# Reading the interface between a minibinder and an acetyltransferase

A phenylalanine on a strand, with acidic residues nearby, marks this site on the GCN5-related N-acetyltransferase of Sulfobacillus acidophilus. A 94-residue minibinder meets the site mainly through its helices 1 and 5.

Target sequence: MVIREALASDRNALQSLYEELVSRNVLVTSTQIERFLKDDDNFLFVCDDSGLVLGTAQLGICMDAMFNNQPFAVVENVIVDSRHRRKGVGMRLLHHIETVCRARHCTKIMLVSGAERHGGHALFKRAGYVSDAMVGFKKYLGQSKGKGK

Starting binder: SAALEVLLDGMAQAVLVFKQYGVKEAEELEKAYEEAKEKSKGGYDEEGARKYMQALRKAAKVPEEEIKKLKFDDQQELMRFIRRVIAKFLEENN

This is the structural model for those sequences.
């Protein structure tokens, strides 16, 4: 079981995972997957167990004007295959993300999670994320039918 | 260190991609990765990284001058370079 960056060959697995995460508006393309590798600040990770993709998470590193070239990070689109839960997949994804963020000297990692996603909340809390220090605001723009998360 | 772990993961990613595409130099790149990983158990090993970059240059057909520009004391620059080599390789072979 290893964490790696996604490749075009992961398209179908990512499509299925994201359809479990949100509504059926999901369209994953090989071109979009490969764009992550071209960008120094955006990463799409998968948990690979002998050719089976068990989960995925997305990381964005953002410039911060306040801390002398020390960025902040945003995590989105965390999903573990519902048939493979309790195998430590979520924790492996989050630990890998933290390692990348530390290497980039990020001062914080931020995410928001739907209020009803209790399993995800327990995962994030176990990974050291706090939920009671701030309020998250979200506004959907455009024609999206899913909540994005 | 986090920077060393990220660099080693980037090295492994390139091996995976080049093996997947049947690049003949992928075996030599894998050997260079395994040597760099072993030498790095006590901390970053610049000699191992330099050997790896020579193997990567041959596998990806990157000009020697691009390797000469690298700062081998900056592990994040080395990681960014590896990711860019992979991205360019995939663009040219997809």
């Amino acid at each position: 079981m290893v964490i790696r960056e996604a490749l075009a060959s992961d398209r179908n697995a990512l499509q299925s995972l994201y359809e479990e995460l949100v509504s059926r508006n999901v369209l994953v393309t090989s071109t979009q997957i490969e764009r992550f590798l071209k960008d120094d600040d955006n990463f799409l990770f998968v948990c690979d167990d002998s050719g089976l993709v068990l989960g995925t998470a997305q990381l964005g590193i953002c410039m911060d004007a306040m801390f002398n070239n020390q960025p902040f990070a945003v995590v989105e689109n965390v999903i573990v295959d519902s048939r493979h839960r309790r195998k430590g997949v979520g924790m492996r994804l989050l630990h890998h993300i933290e390692t990348v963020c530390r290497a980039r000297h990020c001062t914080k990692i931020m995410l928001v999670s739907g209020a009803e996603r209790h399993g995800g909340h327990a995962l994030f809390k176990r990974a050291g994320y706090v939920s009671d220090a701030m309020v998250g605001f979200k506004k959907y723009l455009g024609q999206s039918k899913g909540k994005g998360k | 260190s986090a920077a060393l772990e990220v660099l080693l993961d980037g090295m492994a990613q390139a091996v995976l991609v080049f093996k997947q595409y049947g690049v003949k130099e992928a075996e030599e790149l894998e050997k260079a990765y395994e040597e760099a990983k072993e030498k790095s158990k006590g901390g970053y090993d610049e000699e191992g990284a330099r050997k790896y970059m020579q193997a990567l240059r041959k596998a990806a057909k990157v000009p020697e001058e691009e390797i000469k520009k690298l700062k081998f004391d900056d592990q994040q620059e080395l990681m960014r370079f590896i990711r860019r080599v992979i991205a360019k390789f995939l663009e040219e072979n997809n």

All structures and binding effects here are computed rather than measured, so they may be mistaken. Each mutant changes a binder residue in the baseline, the best design so far.

## 1. Q13H

Problem: Q13 on helix 1 rests against target E5 and hydrogen-bonds to its backbone. Can histidine take its place?

Solution: The mutant is a poorer predicted binder. H13 keeps the bond and adds target L7 and L37, while binder L16 and L90 also gain contacts. However, binder R84 loses its salt bridge to target D40, which may outweigh those gains.

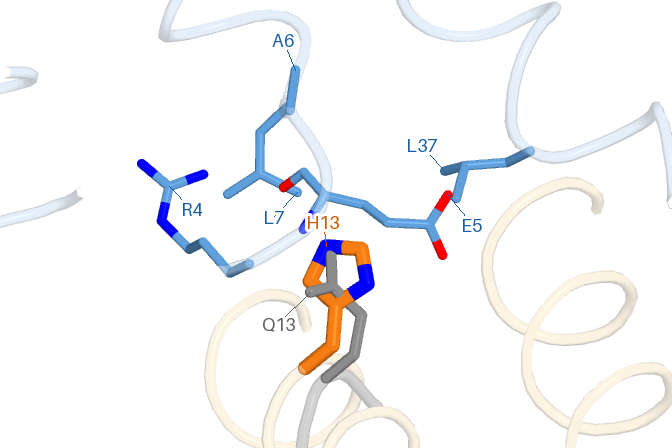
Q13H, with the old side chain gray, the new one orange, and target R4, E5, A6, L7 and L37 blue. Here and below, any dashes link polar atoms that lie close in one sampled model; some don't hold up in repeat predictions, and the text doesn't count them.

## 2. E91F

Problem: E91 on helix 5 only grazes target K38. What does phenylalanine do here?

Solution: It comes out behind in the prediction. F91 has equally little contact, so the cause is unclear, though losing a negative charge near lysine may matter.

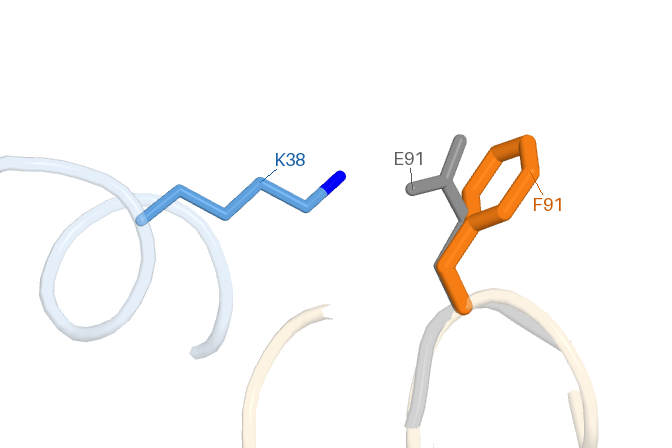
E91F beside target K38.

## 3. V6S

Problem: V6 on helix 1 nestles against target T99, V100 and A103. How does serine compare?

Solution: Serine is predicted to destabilize the complex greatly. It merely brushes target A103, and is probably too small and polar to cover this largely nonpolar patch.

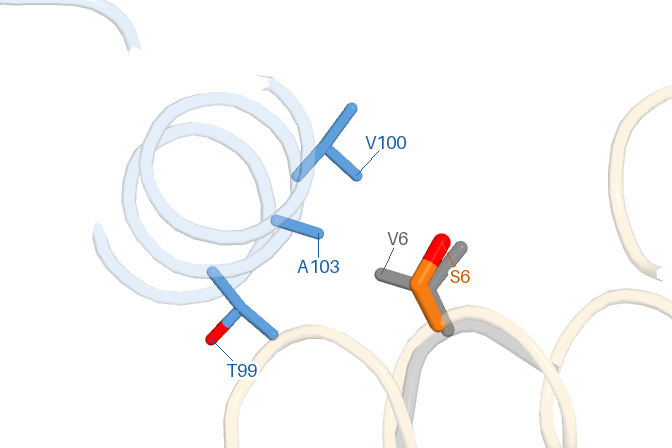
V6S with target T99, V100 and A103.

## 4. R83Y

Problem: R83 on helix 5 forms a salt bridge with target E5, hydrogen-bonds to the target backbone at F36, D39 and N42, and leans on target F43. What follows from a change to tyrosine?

Solution: The mutant falls far behind in the prediction and cannot be placed reliably on the target. A neutral, rigid ring presumably cannot replace arginine's charge and spread of hydrogen-bond donors.

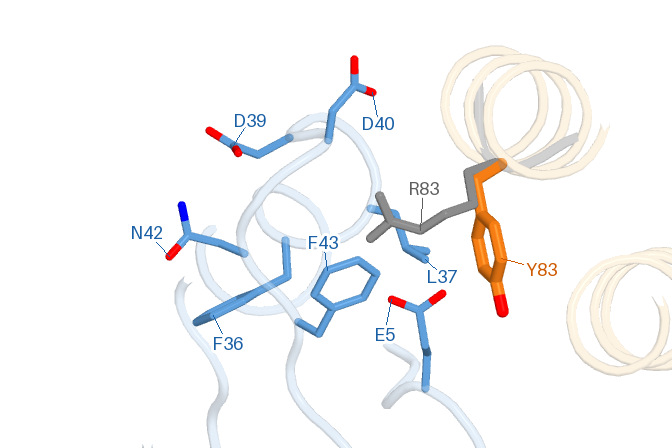
R83Y laid onto the baseline pose, near target E5, F36, D39, N42 and F43.

## 5. R83N

Problem: Asparagine also donates hydrogen bonds. Can it stand in for R83 against target E5 and the nearby backbone?

Solution: The change is predicted to be strongly deleterious. No dependable binding arrangement emerges, probably because asparagine is both short and uncharged.

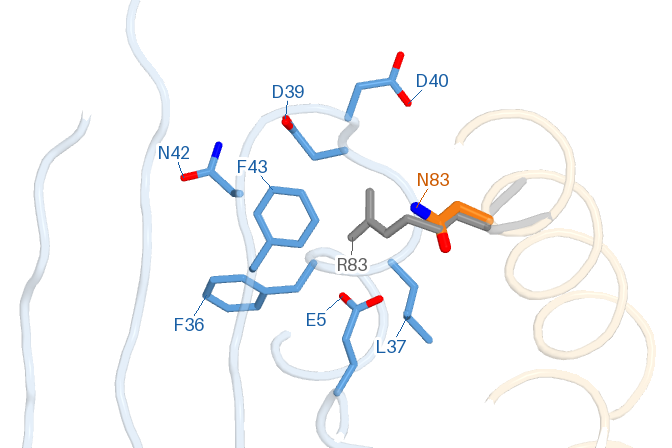
R83N laid onto the baseline pose, with target E5, F36, D39 and N42.

## 6. R83Q

Problem: Glutamine reaches farther than asparagine. How does it serve R83's partners, target E5, F43 and the backbone?

Solution: This too is a much poorer predicted binder, with an uncertain placement. The site seems to need arginine's full reach, its charged tip, or both.

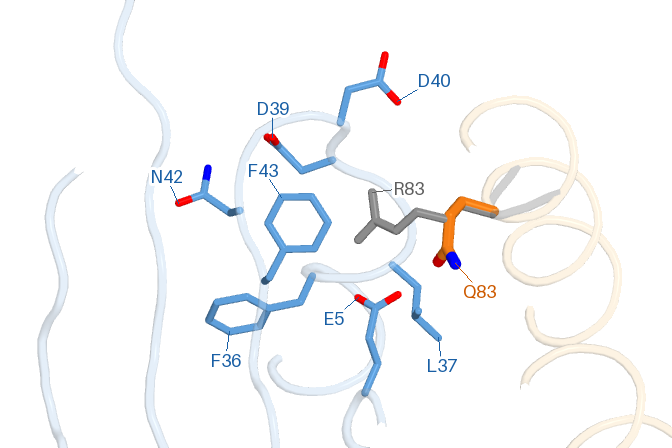
R83Q laid onto the baseline pose, among target E5, F36, D39 and F43.

## 7. V6I

Problem: Isoleucine adds a carbon where V6 meets target T99, V100 and A103. What is the effect?

Solution: It is predicted to destabilize the complex. I6 holds target T99 and V100 but loses A103, suggesting that shape matters as well as nonpolar character.

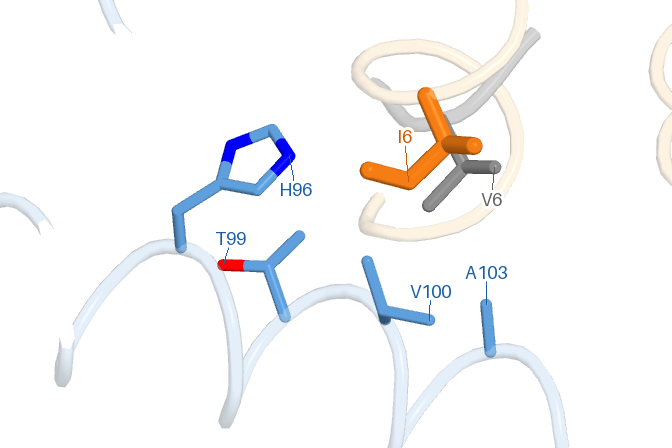
V6I with target H96, T99, V100 and A103.

## 8. R84N

Problem: R84 on helix 5 forms a salt bridge with D40 in a target loop. How does asparagine fare?

Solution: The prediction puts it far behind, without a trustworthy bound position. A neutral amide cannot form the salt bridge, a plausible cost beside this acidic loop.

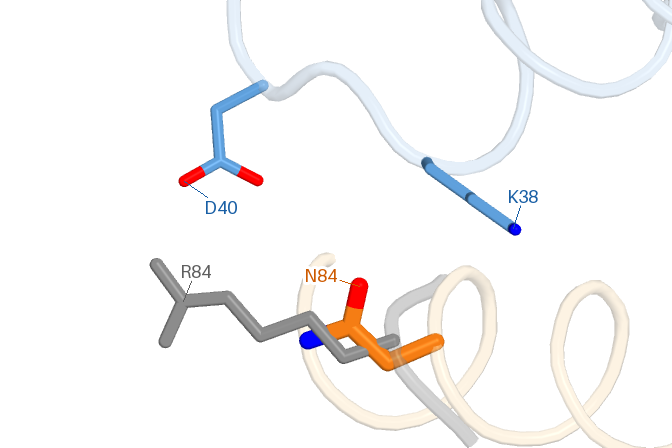
R84N near target K38 and D40.

## 9. M79F

Problem: M79 on helix 5 makes only glancing contact with target E5. What happens with phenylalanine?

Solution: M79F is predicted to stabilize the complex and joins the baseline. F79 settles against target F43, and this pairing of aromatic rings likely helps. Elsewhere, binder L16 meets target R4 and binder Q20 hydrogen-bonds to target S9, while binder Q76 leaves target R104.

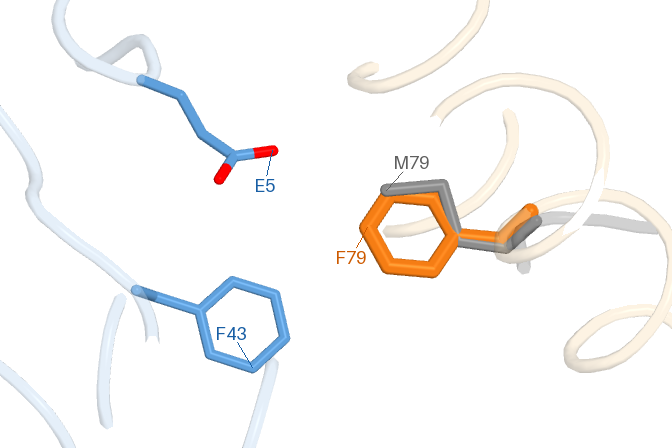
M79F with target E5 and F43.

## 10. R83Y

Problem: With F79 present, R83 retains its polar bonds and touches target L37 and F43. Is tyrosine tolerated in this setting?

Solution: Tyrosine is again predicted to be highly deleterious, leaving the binder's position unresolved. The packing of F79 apparently cannot make up for arginine's polar network.

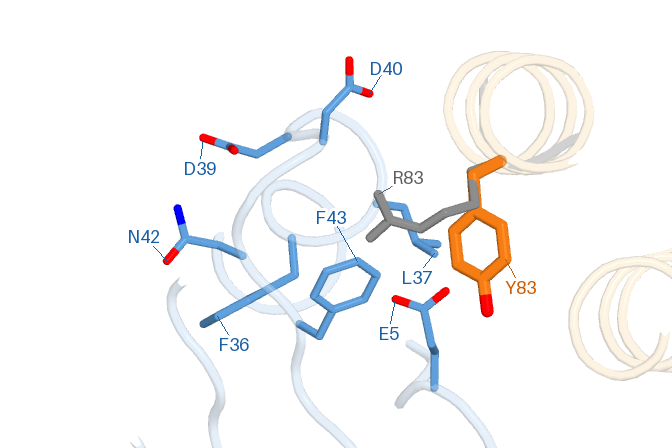
R83Y laid onto the baseline pose, beside target E5, F36, L37, D39 and F43.

## 11. L16M

Problem: L16 on helix 1 lies against target R4 and L7. Does flexible methionine make a difference?

Solution: The change is predicted to be neutral and is not kept. M16 retains only target R4, while binder Q20 loses target S9 and binder A87 loses target K38. The lost contacts seem to contribute little.

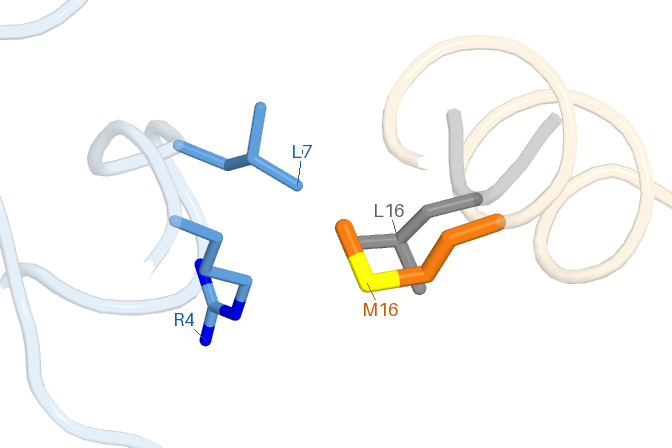
L16M with target R4 and L7.

## 12. Q13H

Problem: Q13 still touches target E5 and bonds to its backbone. How does histidine do in the F79 baseline?

Solution: It comes out far behind in the prediction. H13 touches target E5 and L37 but lacks the backbone bond. Although binder I86 gains target L37, binder V6, L16 and V17 lose target A103, R4 and L7, respectively, suggesting that helix 1 sits less snugly.

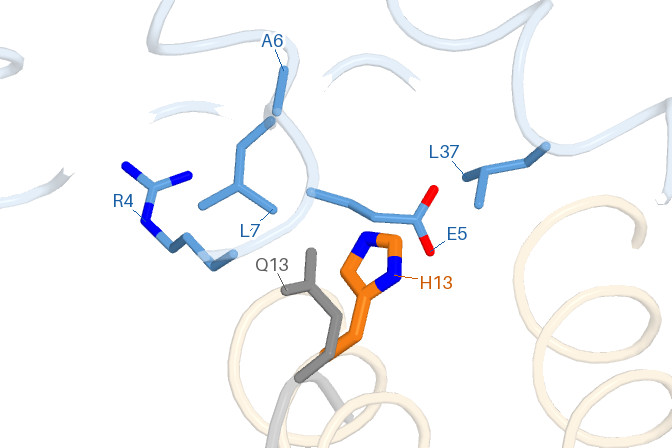
Q13H near target R4, E5, L7 and L37.

## 13. V6M

Problem: V6 contacts T99, V100 and A103 on a target helix. Does long, unbranched methionine suit that surface?

Solution: The result is a far poorer predicted binder. M6 keeps target V100 and A103 but loses T99, and binder Q76 trades packing against target A103 for a backbone hydrogen bond. Compact valine probably matches the patch more closely.

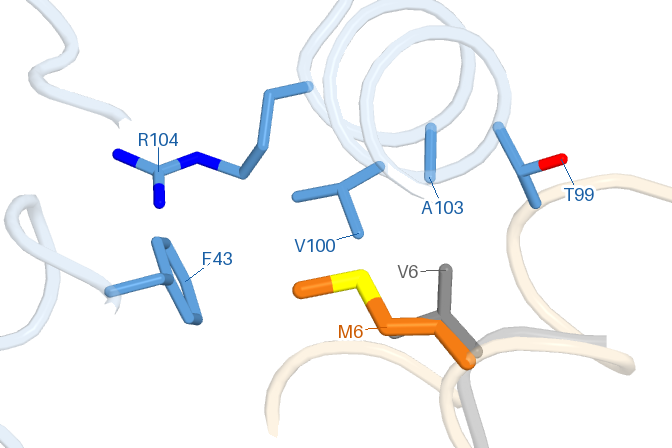
V6M with target F43, T99, V100, A103 and R104.

## 14. A87S

Problem: A87 on helix 5 sits against target L37 and K38. What does serine's hydroxyl bring?

Solution: The prediction is about level, so alanine stays. S87 touches only target L37, while binder E91 picks up target K38, perhaps compensating.

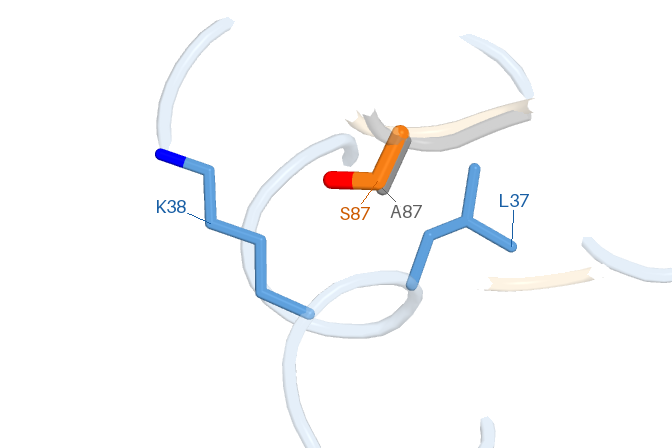
A87S beside target L37 and K38.

## 15. D9N

Problem: Binder D9 on helix 1 rests on target H96. What happens when its carboxylate becomes an amide?

Solution: D9N comes out ahead in the prediction and enters the baseline. N9 keeps target H96 and hydrogen-bonds to the backbone of target I3. Unlike charged aspartate, asparagine has a side-chain donor, though shedding the charge may also explain the gain. Binder L16, Q20 and R83 lose their links to target L7, S9 and N42, respectively.

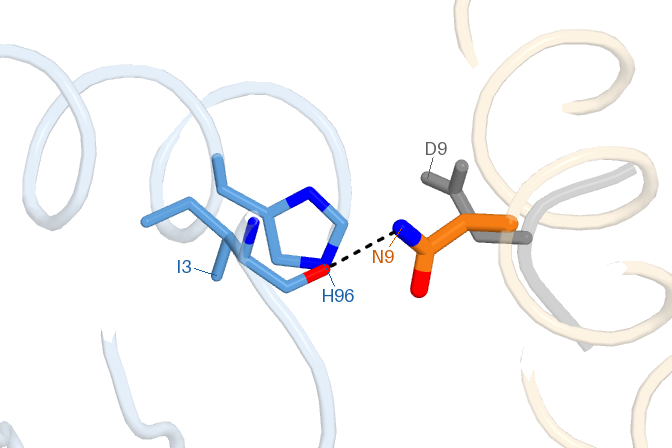
D9N with target I3 and H96.

## 16. Q13H

Problem: With N9 a helical turn away, Q13 maintains its contact and backbone bond with target E5. What does histidine do now?

Solution: Here it is predicted to be neutral, and glutamine stays. H13 preserves both interactions and adds target R4, while binder R83 regains the target N42 backbone. Histidine's cost appears to depend on its surroundings.

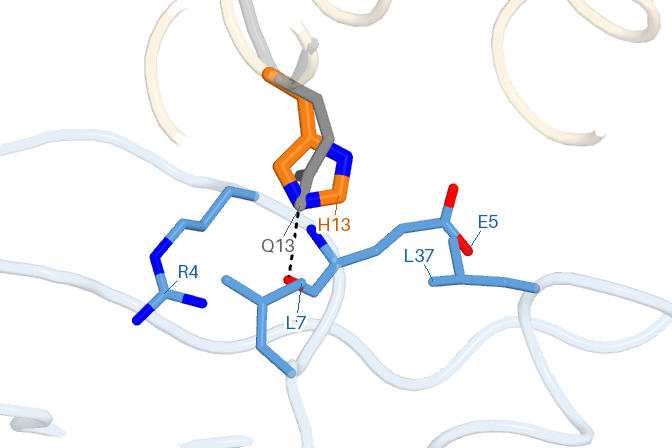
Q13H with target R4, E5, L7 and L37.

## 17. D73S

Problem: D73 lies in a binder loop without lasting target contact. Does a change to serine matter?

Solution: Predicted binding hardly moves, and the baseline stands. S73 also stays clear of the target, which probably explains the result. Binder R83 recovers its bond to target N42 without evident benefit.

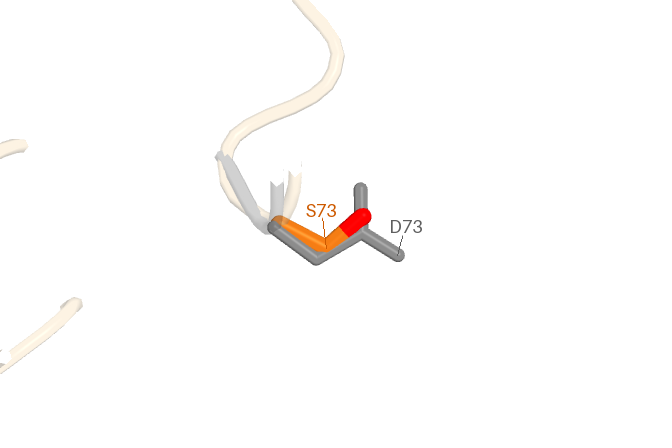
D73S, with no target residue near enough to show.

## 18. N9T

Problem: N9 touches target H96 and bonds to the backbone of target I3. Can threonine substitute?

Solution: The two finish about even in the prediction, so asparagine remains. T9 keeps target H96 but loses the I3 bond, while binder R83 regains target N42. This suggests that removing aspartate's charge matters more than that bond, unless the regained contact compensates.

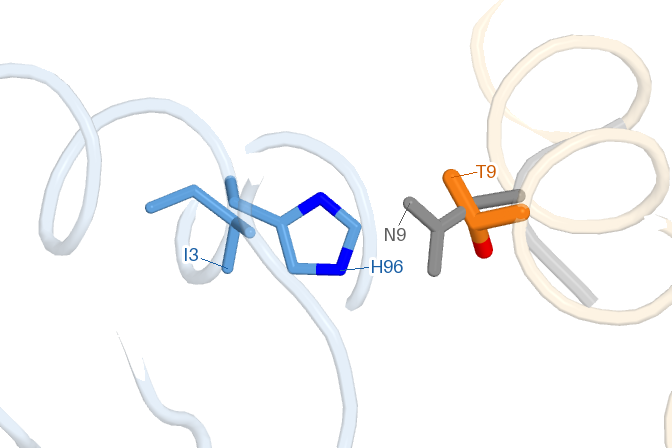
N9T beside target I3 and H96.

## What this target wants

The best design carries M79F and D9N. It is a far better predicted binder than the start, and its interface is modelled with confidence.

Final binder: SAALEVLLNGMAQAVLVFKQYGVKEAEELEKAYEEAKEKSKGGYDEEGARKYMQALRKAAKVPEEEIKKLKFDDQQELFRFIRRVIAKFLEENN

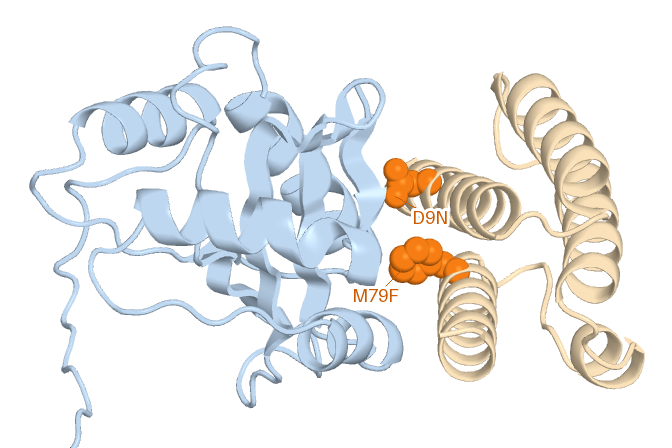
The final complex, with the target pale blue, the binder pale orange, and the side chains changed by M79F and D9N as orange spheres.

On binder helix 5, the predictions favor arginine at 83, joining target E5 to the backbone at F36 and D39, and phenylalanine at 79 against target F43. Position 87 accepts small alanine or serine. Binder E91, which ends up in a salt bridge with target K38, is preferred over phenylalanine. Binder R84 is preferred over asparagine, although its bridge to target D40 is absent from the final model.

On helix 1, they favor compact valine at 6 against target T99 and V100, a neutral polar residue at 9 beside target H96, and glutamine at 13 bonded to the target E5 backbone. Leucine and methionine serve about equally at 16.

The predictions argue against trading either arginine for the neutral residues tried, and against making position 6 polar or larger. Histidine at 13 is neutral at best, a reminder that touching more target residues need not improve predicted binding.